# Shaping an antibody against a phage coil containing protein

A lone tyrosine sits among isoleucines and charged side chains on a largely helical surface of the target, a coil containing protein from unclassified Caudoviricetes.

Target sequence: MNTKDLNIIRTEHEINAIIFAVDGGWVKRRNLRAKLVDATNRLINERIDALRKEIRKLKAEGKKERDLIGMYSQITMLEIRKI

Starting antibody Fv: VH: DVQLQESGPSLVKPSQTLSLTCSVTGDSDSLDFWSWIRKFPGNRLEYMGYVAYSNQHGYNPSLKSRISITRDTSKNQYYLDLNSVTTEDTATYYCANNLKFYWGQGTLVTVSA VL: DIVLTQSPATLSVTPGNSVSLSCRASQSVEGSLHWYQQKSHESPRLLIKYVTALDSGIPSRFSGSGSGTDFTLSINSVETEDFGMYFCQQLVEKRLTFGGGTKLEIK

The two are predicted to dock like this:
Amino acid sequence: MNTKDLNIIRTEHEINAIIFAVDGGWVKRRNLRAKLVDATNRLINERIDALRKEIRKLKAEGKKERDLIGMYSQITMLEIRKI
Amino acid sequence: DVQLQESGPSLVKPSQTLSLTCSVTGDSDSLDFWSWIRKFPGNRLEYMGYVAYSNQHGYNPSLKSRISITRDTSKNQYYLDLNSVTTEDTATYYCANNLKFYWGQGTLVTVSA
Amino acid sequence: DIVLTQSPATLSVTPGNSVSLSCRASQSVEGSLHWYQQKSHESPRLLIKYVTALDSGIPSRFSGSGSGTDFTLSINSVETEDFGMYFCQQLVEKRLTFGGGTKLEIK
Repeated sequence: MNTKDLNIIRTEHEINAIIFAVDGGWVKRRNLRAKLVDATNRLINERIDALRKEIRKLKAEGKKERDLIGMYSQITMLEIRKI
Repeated sequence: DVQLQESGPSLVKPSQTLSLTCSVTGDSDSLDFWSWIRKFPGNRLEYMGYVAYSNQHGYNPSLKSRISITRDTSKNQYYLDLNSVTTEDTATYYCANNLKFYWGQGTLVTVSA
Repeated sequence: DIVLTQSPATLSVTPGNSVSLSCRASQSVEGSLHWYQQKSHESPRLLIKYVTALDSGIPSRFSGSGSGTDFTLSINSVETEDFGMYFCQQLVEKRLTFGGGTKLEIK
């Protein structure tokens, strides 16, 4: 697992904490909640795009589908977490 | 380990609402989504819909006028309501987490007069 | 919704022979393609996740391949316990769908 994969895993925990606070009703102010939702979804989309770019790069370098499973599963998990 | 258990009536009369509960036990990720899936007597599987932690839900278009999927996170329970049932709704109903590939045992619901 | 078309609908095979089951998607599913086995009166059993990864405890005679829209489940040297229904399933953008299934039956 390279350093880029470790960075993706760490930021996932940060995204999850924000989603939990917003969905759990801990952020009550409507305009602040809306800003946090937008920021979270942009962060999620940026990470999905980075994963797709890395998948394309690894495929061009000859990596097989079995080597990409972790990234496919991360994309799926991020898609579900969009608010 | 996560376990999913369906509960509800095994027999429902036509035109009534079918109501099922999925109880989730074990260490589940509250950010997952849970779905309802049914298997008809001819072995065809139909995805019915889901509910996510963010209160988002999505329904199979063939059911969207009749279906409601809701949750109570304090009880770790997920609910299926299917209105105006007919004998064609006879099926085995499963709750599932399709991200982590957990399935309940299924519950057979028969719709008959 | 993404339509998954499985073929053939029914496949009769003598144990010991190898088979391939097809699943085709109406648009790309980006590796979010999974295979299940379902025997009578049982919950679906995950065989393969993300196109190629065998689930824990699945015999190595099962394998998955494909990409984008065209996917194959292969069973090398079919055993009598392998007959039943086989489904592909995709999950892209919260829009889960199943294929119509392939019935694998003993000849």

Every structure and outcome here is computed; none comes from a binding measurement. Numbering is sequential along each chain, and antibody residues are marked heavy-chain or light-chain.

At the start, light-chain CDR-L2 lies against target E65, I69, Y72 and S73, while both antibody chains meet at target I80. Each round makes substitutions in the best design so far, the parent, and is judged against it.

1. What does heavy-chain Y53->Q do to a CDR-H2 tyrosine that rests on target F20? Predicted affinity rises, and the variant becomes the parent. The glutamine has no steady partner, and heavy-chain Q56 loosens from target I83, but heavy-chain S54 gains a hydrogen bond to target E12. Removing the ring may let the loop settle toward that glutamate.

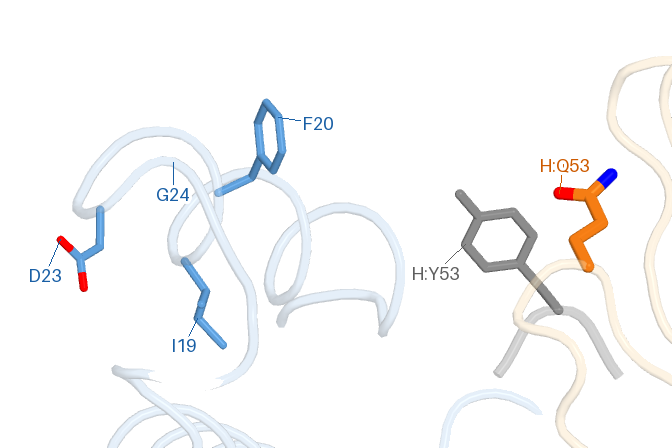
Heavy-chain Y53->Q, old side chain gray and new orange, with target I19, F20, D23 and G24 in blue. Throughout, dashed lines are the polar contacts of just the one model drawn; only those that persist from model to model count as bonds in the text.

2. Heavy-chain F33 lies against target I80, and heavy-chain A52 has no steady contact, so what follows from F33->Y/A52->Q? The design ranks higher, and both substitutions carry forward. The tyrosine stays against target I80, while the glutamine hydrogen-bonds to that residue's backbone. An amide reaching where alanine cannot is a plausible benefit, though neither substitution is tested alone.

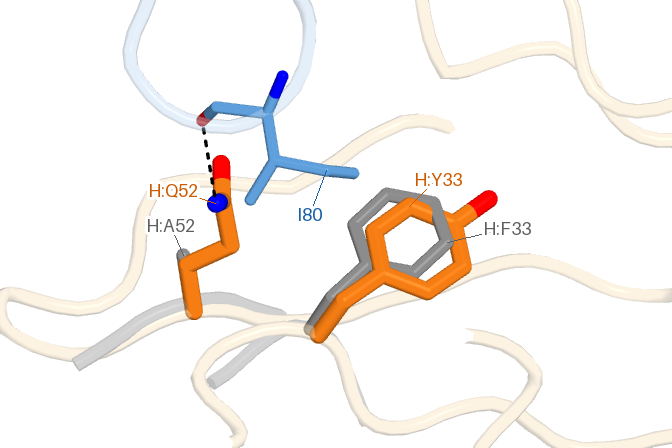
Heavy-chain F33->Y/A52->Q beside target I80.

3. How does heavy-chain Q56->S fare with light-chain S32->F, when the old glutamine skims target E12, K82 and I83 and the old serine grazes target T76? It ranks far worse, and the parent stays. The phenylalanine meets target Y72 and I75, but the new serine holds nothing steadily. Light-chain E93 also loses its backbone hydrogen bond to target E79 and its salt bridge to target K82. These losses may outweigh the added packing.

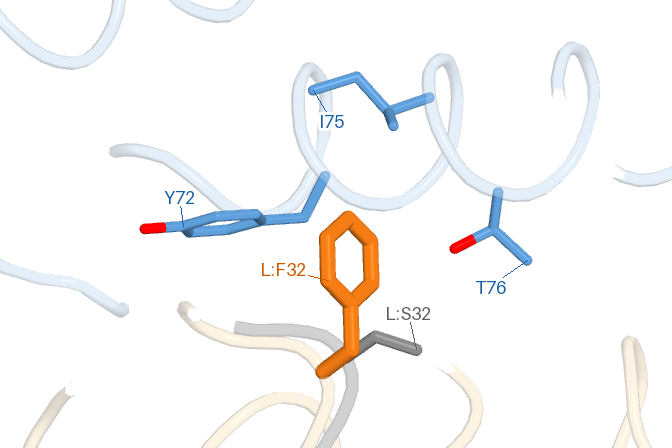
Light-chain S32->F with target Y72, I75 and T76.

4. What comes of heavy-chain Y33->R/S54->A plus light-chain Y50->D, replacing residues that touch target I80, E12 and the I69, Y72 and S73 patch, respectively? Predicted affinity falls sharply, and the variant is dropped. No reliable binding arrangement emerges. Trading two aromatic rings for charges beside largely nonpolar surfaces is probably costly, but the blame cannot be divided.

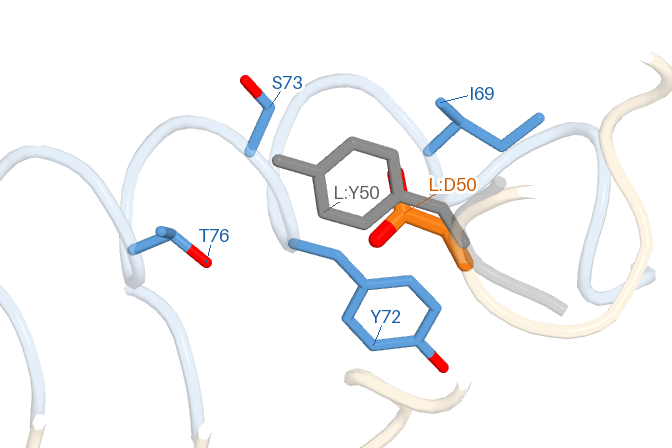
Light-chain Y50->D, overlaid on the parent's pose, with target I69, Y72, S73 and T76.

5. Heavy-chain Q52 bonds to the backbone of target I80, and light-chain V92 brushes target E79; what if they undergo Q52->Y and V92->I? The design ranks lower and is set aside. In a shifted pose, the tyrosine lies against target M77, I80 and R81 without that hydrogen bond, and the isoleucine only skims target R52 and E79. Light-chain E93 leaves target E79. The ring's bulk may displace the antibody, at a cost that new heavy-chain contacts do not repay.

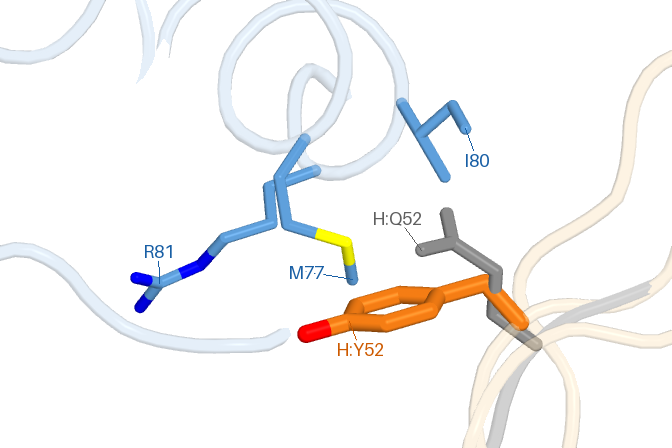
Heavy-chain Q52->Y with target M77, I80 and R81, the parent overlaid on the new pose.

6. What happens with heavy-chain D32->H/Y33->F and light-chain Y50->R? In the parent, the aspartate grazes target I80, the heavy-chain tyrosine presses against it, and the light-chain tyrosine covers target I69, Y72 and S73. The variant ranks far lower and is discarded. It cannot be placed with confidence. Since earlier designs accommodate heavy-chain F33, suspicion leans toward the other two substitutions.

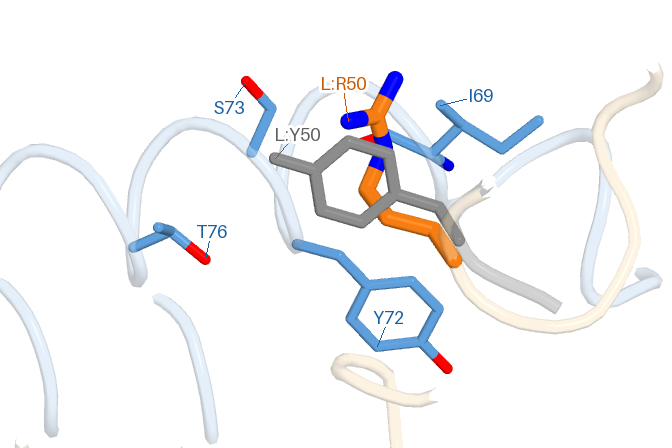
Light-chain Y50->R, overlaid on the parent's pose, near target I69, Y72, S73 and T76.

7. Where does heavy-chain Q53->F/Q56->V with light-chain K94->R lead? The first glutamine brushes target H13 and the second target E12, K82 and I83; the lysine lies along target E79 and I80, bonding to the I80 and K82 backbones. Predicted affinity falls steeply, so the parent remains. The phenylalanine reaches target I19 and D23, and the valine grazes target I83. The arginine loses the bond to target I80, and light-chain E93 its salt bridge to target K82. Disturbed polar contacts at the target's tail may be responsible.

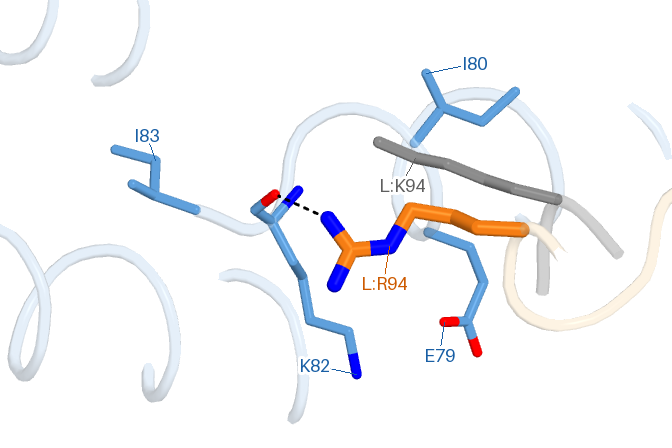
Light-chain K94->R with target E79, I80, K82 and I83.

8. What is the effect of heavy-chain Q52->L/L99->N with light-chain E93->R? The old glutamine bonds to the backbone of target I80, which the old leucine also touches. The glutamate makes a salt bridge to target K82 and a backbone hydrogen bond to the like-charged target E79. This design ranks worse and is not kept. Both new heavy-chain residues touch target I80, but all three polar links disappear, and the arginine approaches target R52. Lost bonds and repulsion probably outweigh a new backbone hydrogen bond from light-chain L91 to target T76.

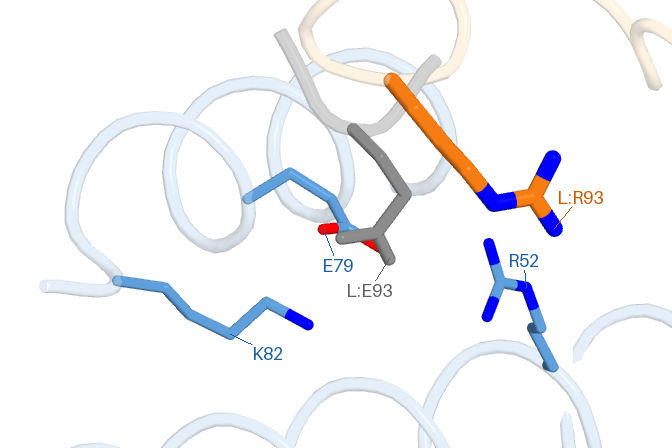
Light-chain E93->R with target R52, E79 and K82.

9. Light-chain S32, V51 and A53 only just reach target T76, E65 and I69, respectively, so what does S32->F/V51->I/A53->V bring? The design ranks better and becomes the parent. The pose shifts, setting the phenylalanine against target Y72 and I75, the isoleucine against target E65, and the valine against target E65, R66 and I69. Light-chain T52 gains a hydrogen bond to target E65 and light-chain E30 a salt bridge to target R56, although light-chain Y50 releases target I69 and S73. Together, the larger nonpolar side chains seem to fill gaps along the helix.

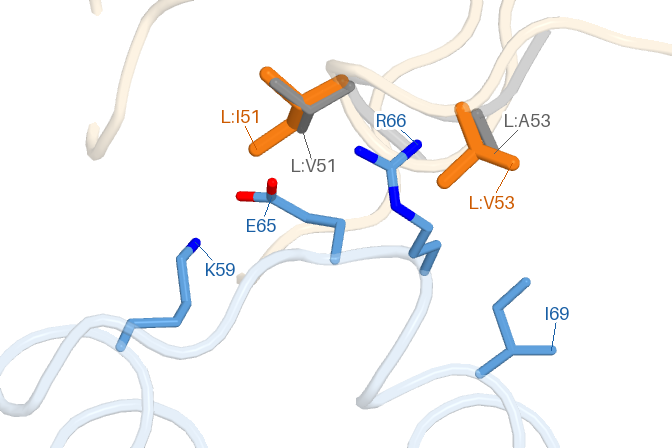
Light-chain V51->I/A53->V with target K59, E65, R66 and I69, the previous parent overlaid on the new pose.

10. What does light-chain E93->R do alone, replacing a glutamate that sits against the similarly negative target E79? Predicted affinity falls, and the glutamate stays. The arginine again lies near target R52 instead of pairing with target E79, and light-chain E30 switches its salt bridge from target R56 to R52. Reversing the charge apparently trades one repulsion for another.

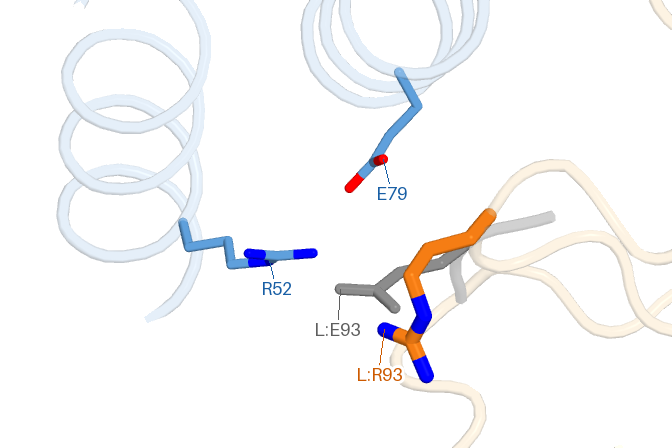
Light-chain E93->R with target R52 and E79.

11. How does the interface take heavy-chain L99->S with light-chain Y50->W/K94->F? The leucine touches target T76 and I80, the tyrosine meets target Y72, and the lysine lies on target I80 while bonding to the K82 backbone. The variant ranks much lower and is dropped. With no trustworthy pose, the cause is uncertain, but serine offers less nonpolar surface, tryptophan needs more room, and a phenylalanine side chain cannot donate lysine's hydrogen bond.

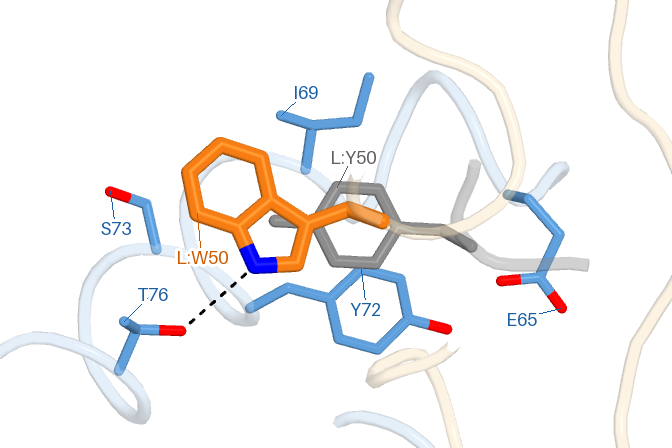
Light-chain Y50->W with target E65, I69, Y72, S73 and T76.

12. Heavy-chain D32 grazes target I80, and light-chain Y50 leans on target Y72; what results from D32->G and Y50->H? Predicted affinity falls a long way, leaving the parent in place. The antibody adopts a different pose, with the glycine bonded backbone to backbone with target I80 and the histidine against target Y72. These contacts alone do not explain the loss; a looser CDR-H1 or a smaller ring might favor the poorer arrangement.

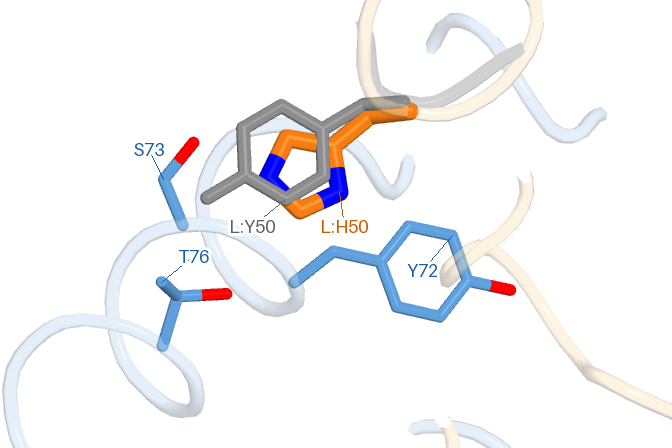
Light-chain Y50->H with target Y72, S73 and T76, the parent overlaid on the new pose.

13. What about heavy-chain Q52->L/Q56->F with light-chain F32->Y? The first glutamine bonds to the backbone of target I80, the second rests on target I83, and the phenylalanine covers target Y72 and I75. The design ranks far worse and is discarded. No dependable pose is found. Leucine cannot supply the side-chain hydrogen bond, and the added ring or hydroxyl may fit poorly, but their effects cannot be separated.

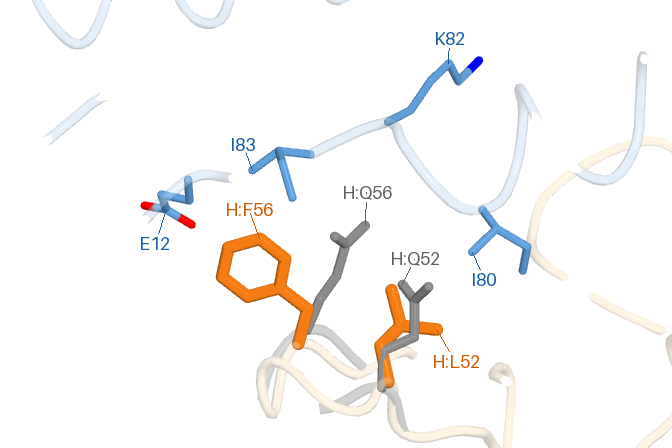
Heavy-chain Q52->L/Q56->F, overlaid on the parent's pose, with target E12, I80, K82 and I83.

14. Light-chain V53 nestles against target E65, R66 and I69, so what does V53->L change? Predicted affinity falls sharply, and valine is retained. Leucine keeps only target I69, light-chain T52 loses its hydrogen bond and packing with target E65, and light-chain E30 swaps target R56 for R52. The longer side chain probably pushes CDR-L2 off this end of the helix.

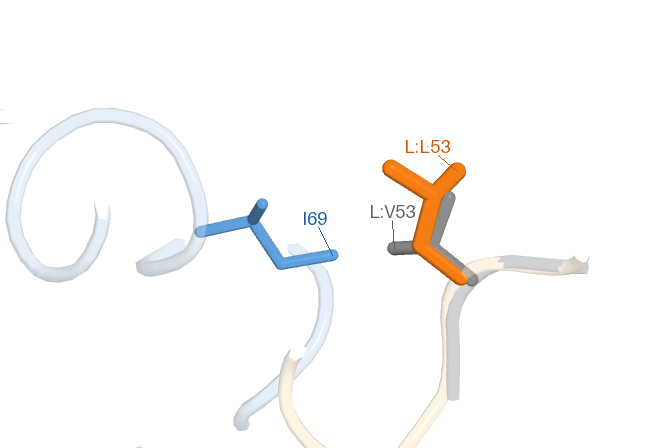
Light-chain V53->L beside target I69, the parent overlaid on the new pose.

15. What follows from heavy-chain Y33->H, where the tyrosine now has no steady target contact? The variant ranks far lower, and the parent stands. No convincing pose emerges, and direct contacts do not explain why. The larger ring may support the neighboring loops.

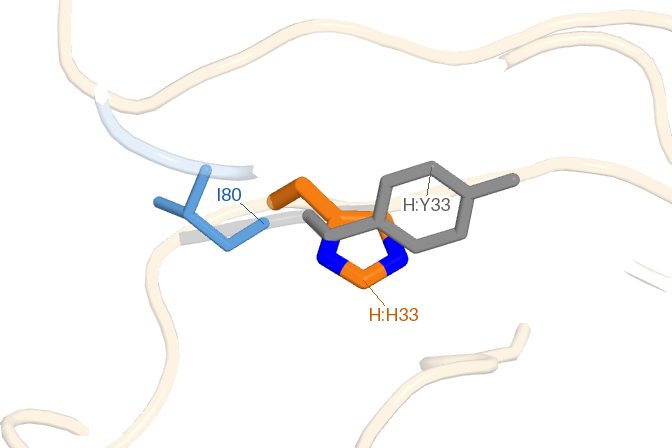
Heavy-chain Y33->H, overlaid on the parent's pose, near target I80.

The best design comes from round 9 and carries heavy-chain F33->Y/A52->Q/Y53->Q and light-chain S32->F/V51->I/A53->V. It ranks far better than the start, and its interface is predicted with moderate confidence.

Final sequence: VH: DVQLQESGPSLVKPSQTLSLTCSVTGDSDSLDYWSWIRKFPGNRLEYMGYVQQSNQHGYNPSLKSRISITRDTSKNQYYLDLNSVTTEDTATYYCANNLKFYWGQGTLVTVSA VL: DIVLTQSPATLSVTPGNSVSLSCRASQSVEGFLHWYQQKSHESPRLLIKYITVLDSGIPSRFSGSGSGTDFTLSINSVETEDFGMYFCQQLVEKRLTFGGGTKLEIK

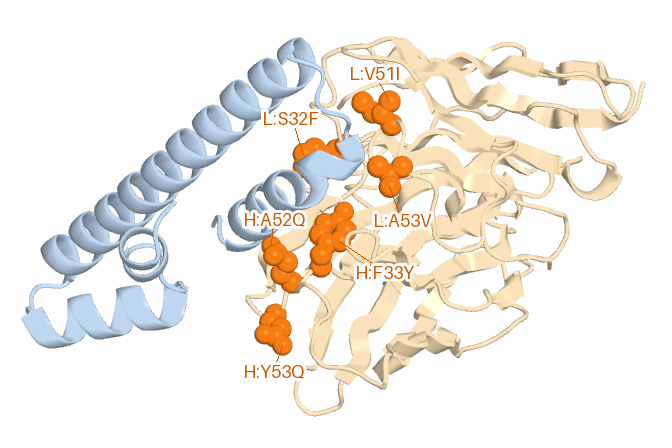
The final complex, with the target pale blue, the antibody pale orange and side chains that differ from the start as orange spheres.

The predictions favor a binder that holds two regions. Along the target helix from E65 to I75, they favor closely fitted side chains: aromatic light-chain F32 and Y50 at target Y72, and branched light-chain I51 and V53 near target E65. Light-chain T52 adds a hydrogen bond there, and acidic light-chain E30 pairs with target R56.

Around target I80, they favor nonpolar packing from heavy-chain L31 and L99, with heavy-chain Q52 and light-chain K94 donating hydrogen bonds to the target backbone and heavy-chain Q56 resting on target I83. Glutamine is preferred to tyrosine at heavy-chain 53.

The clearest things to avoid, each tested alone, are leucine at light-chain 53, arginine at light-chain 93 and histidine at heavy-chain 33. Replacing light-chain Y50 or K94, or heavy-chain D32, Q52, Q56 or L99, also accompanies lower predicted affinity, though only in combinations, so the case for keeping each is less certain.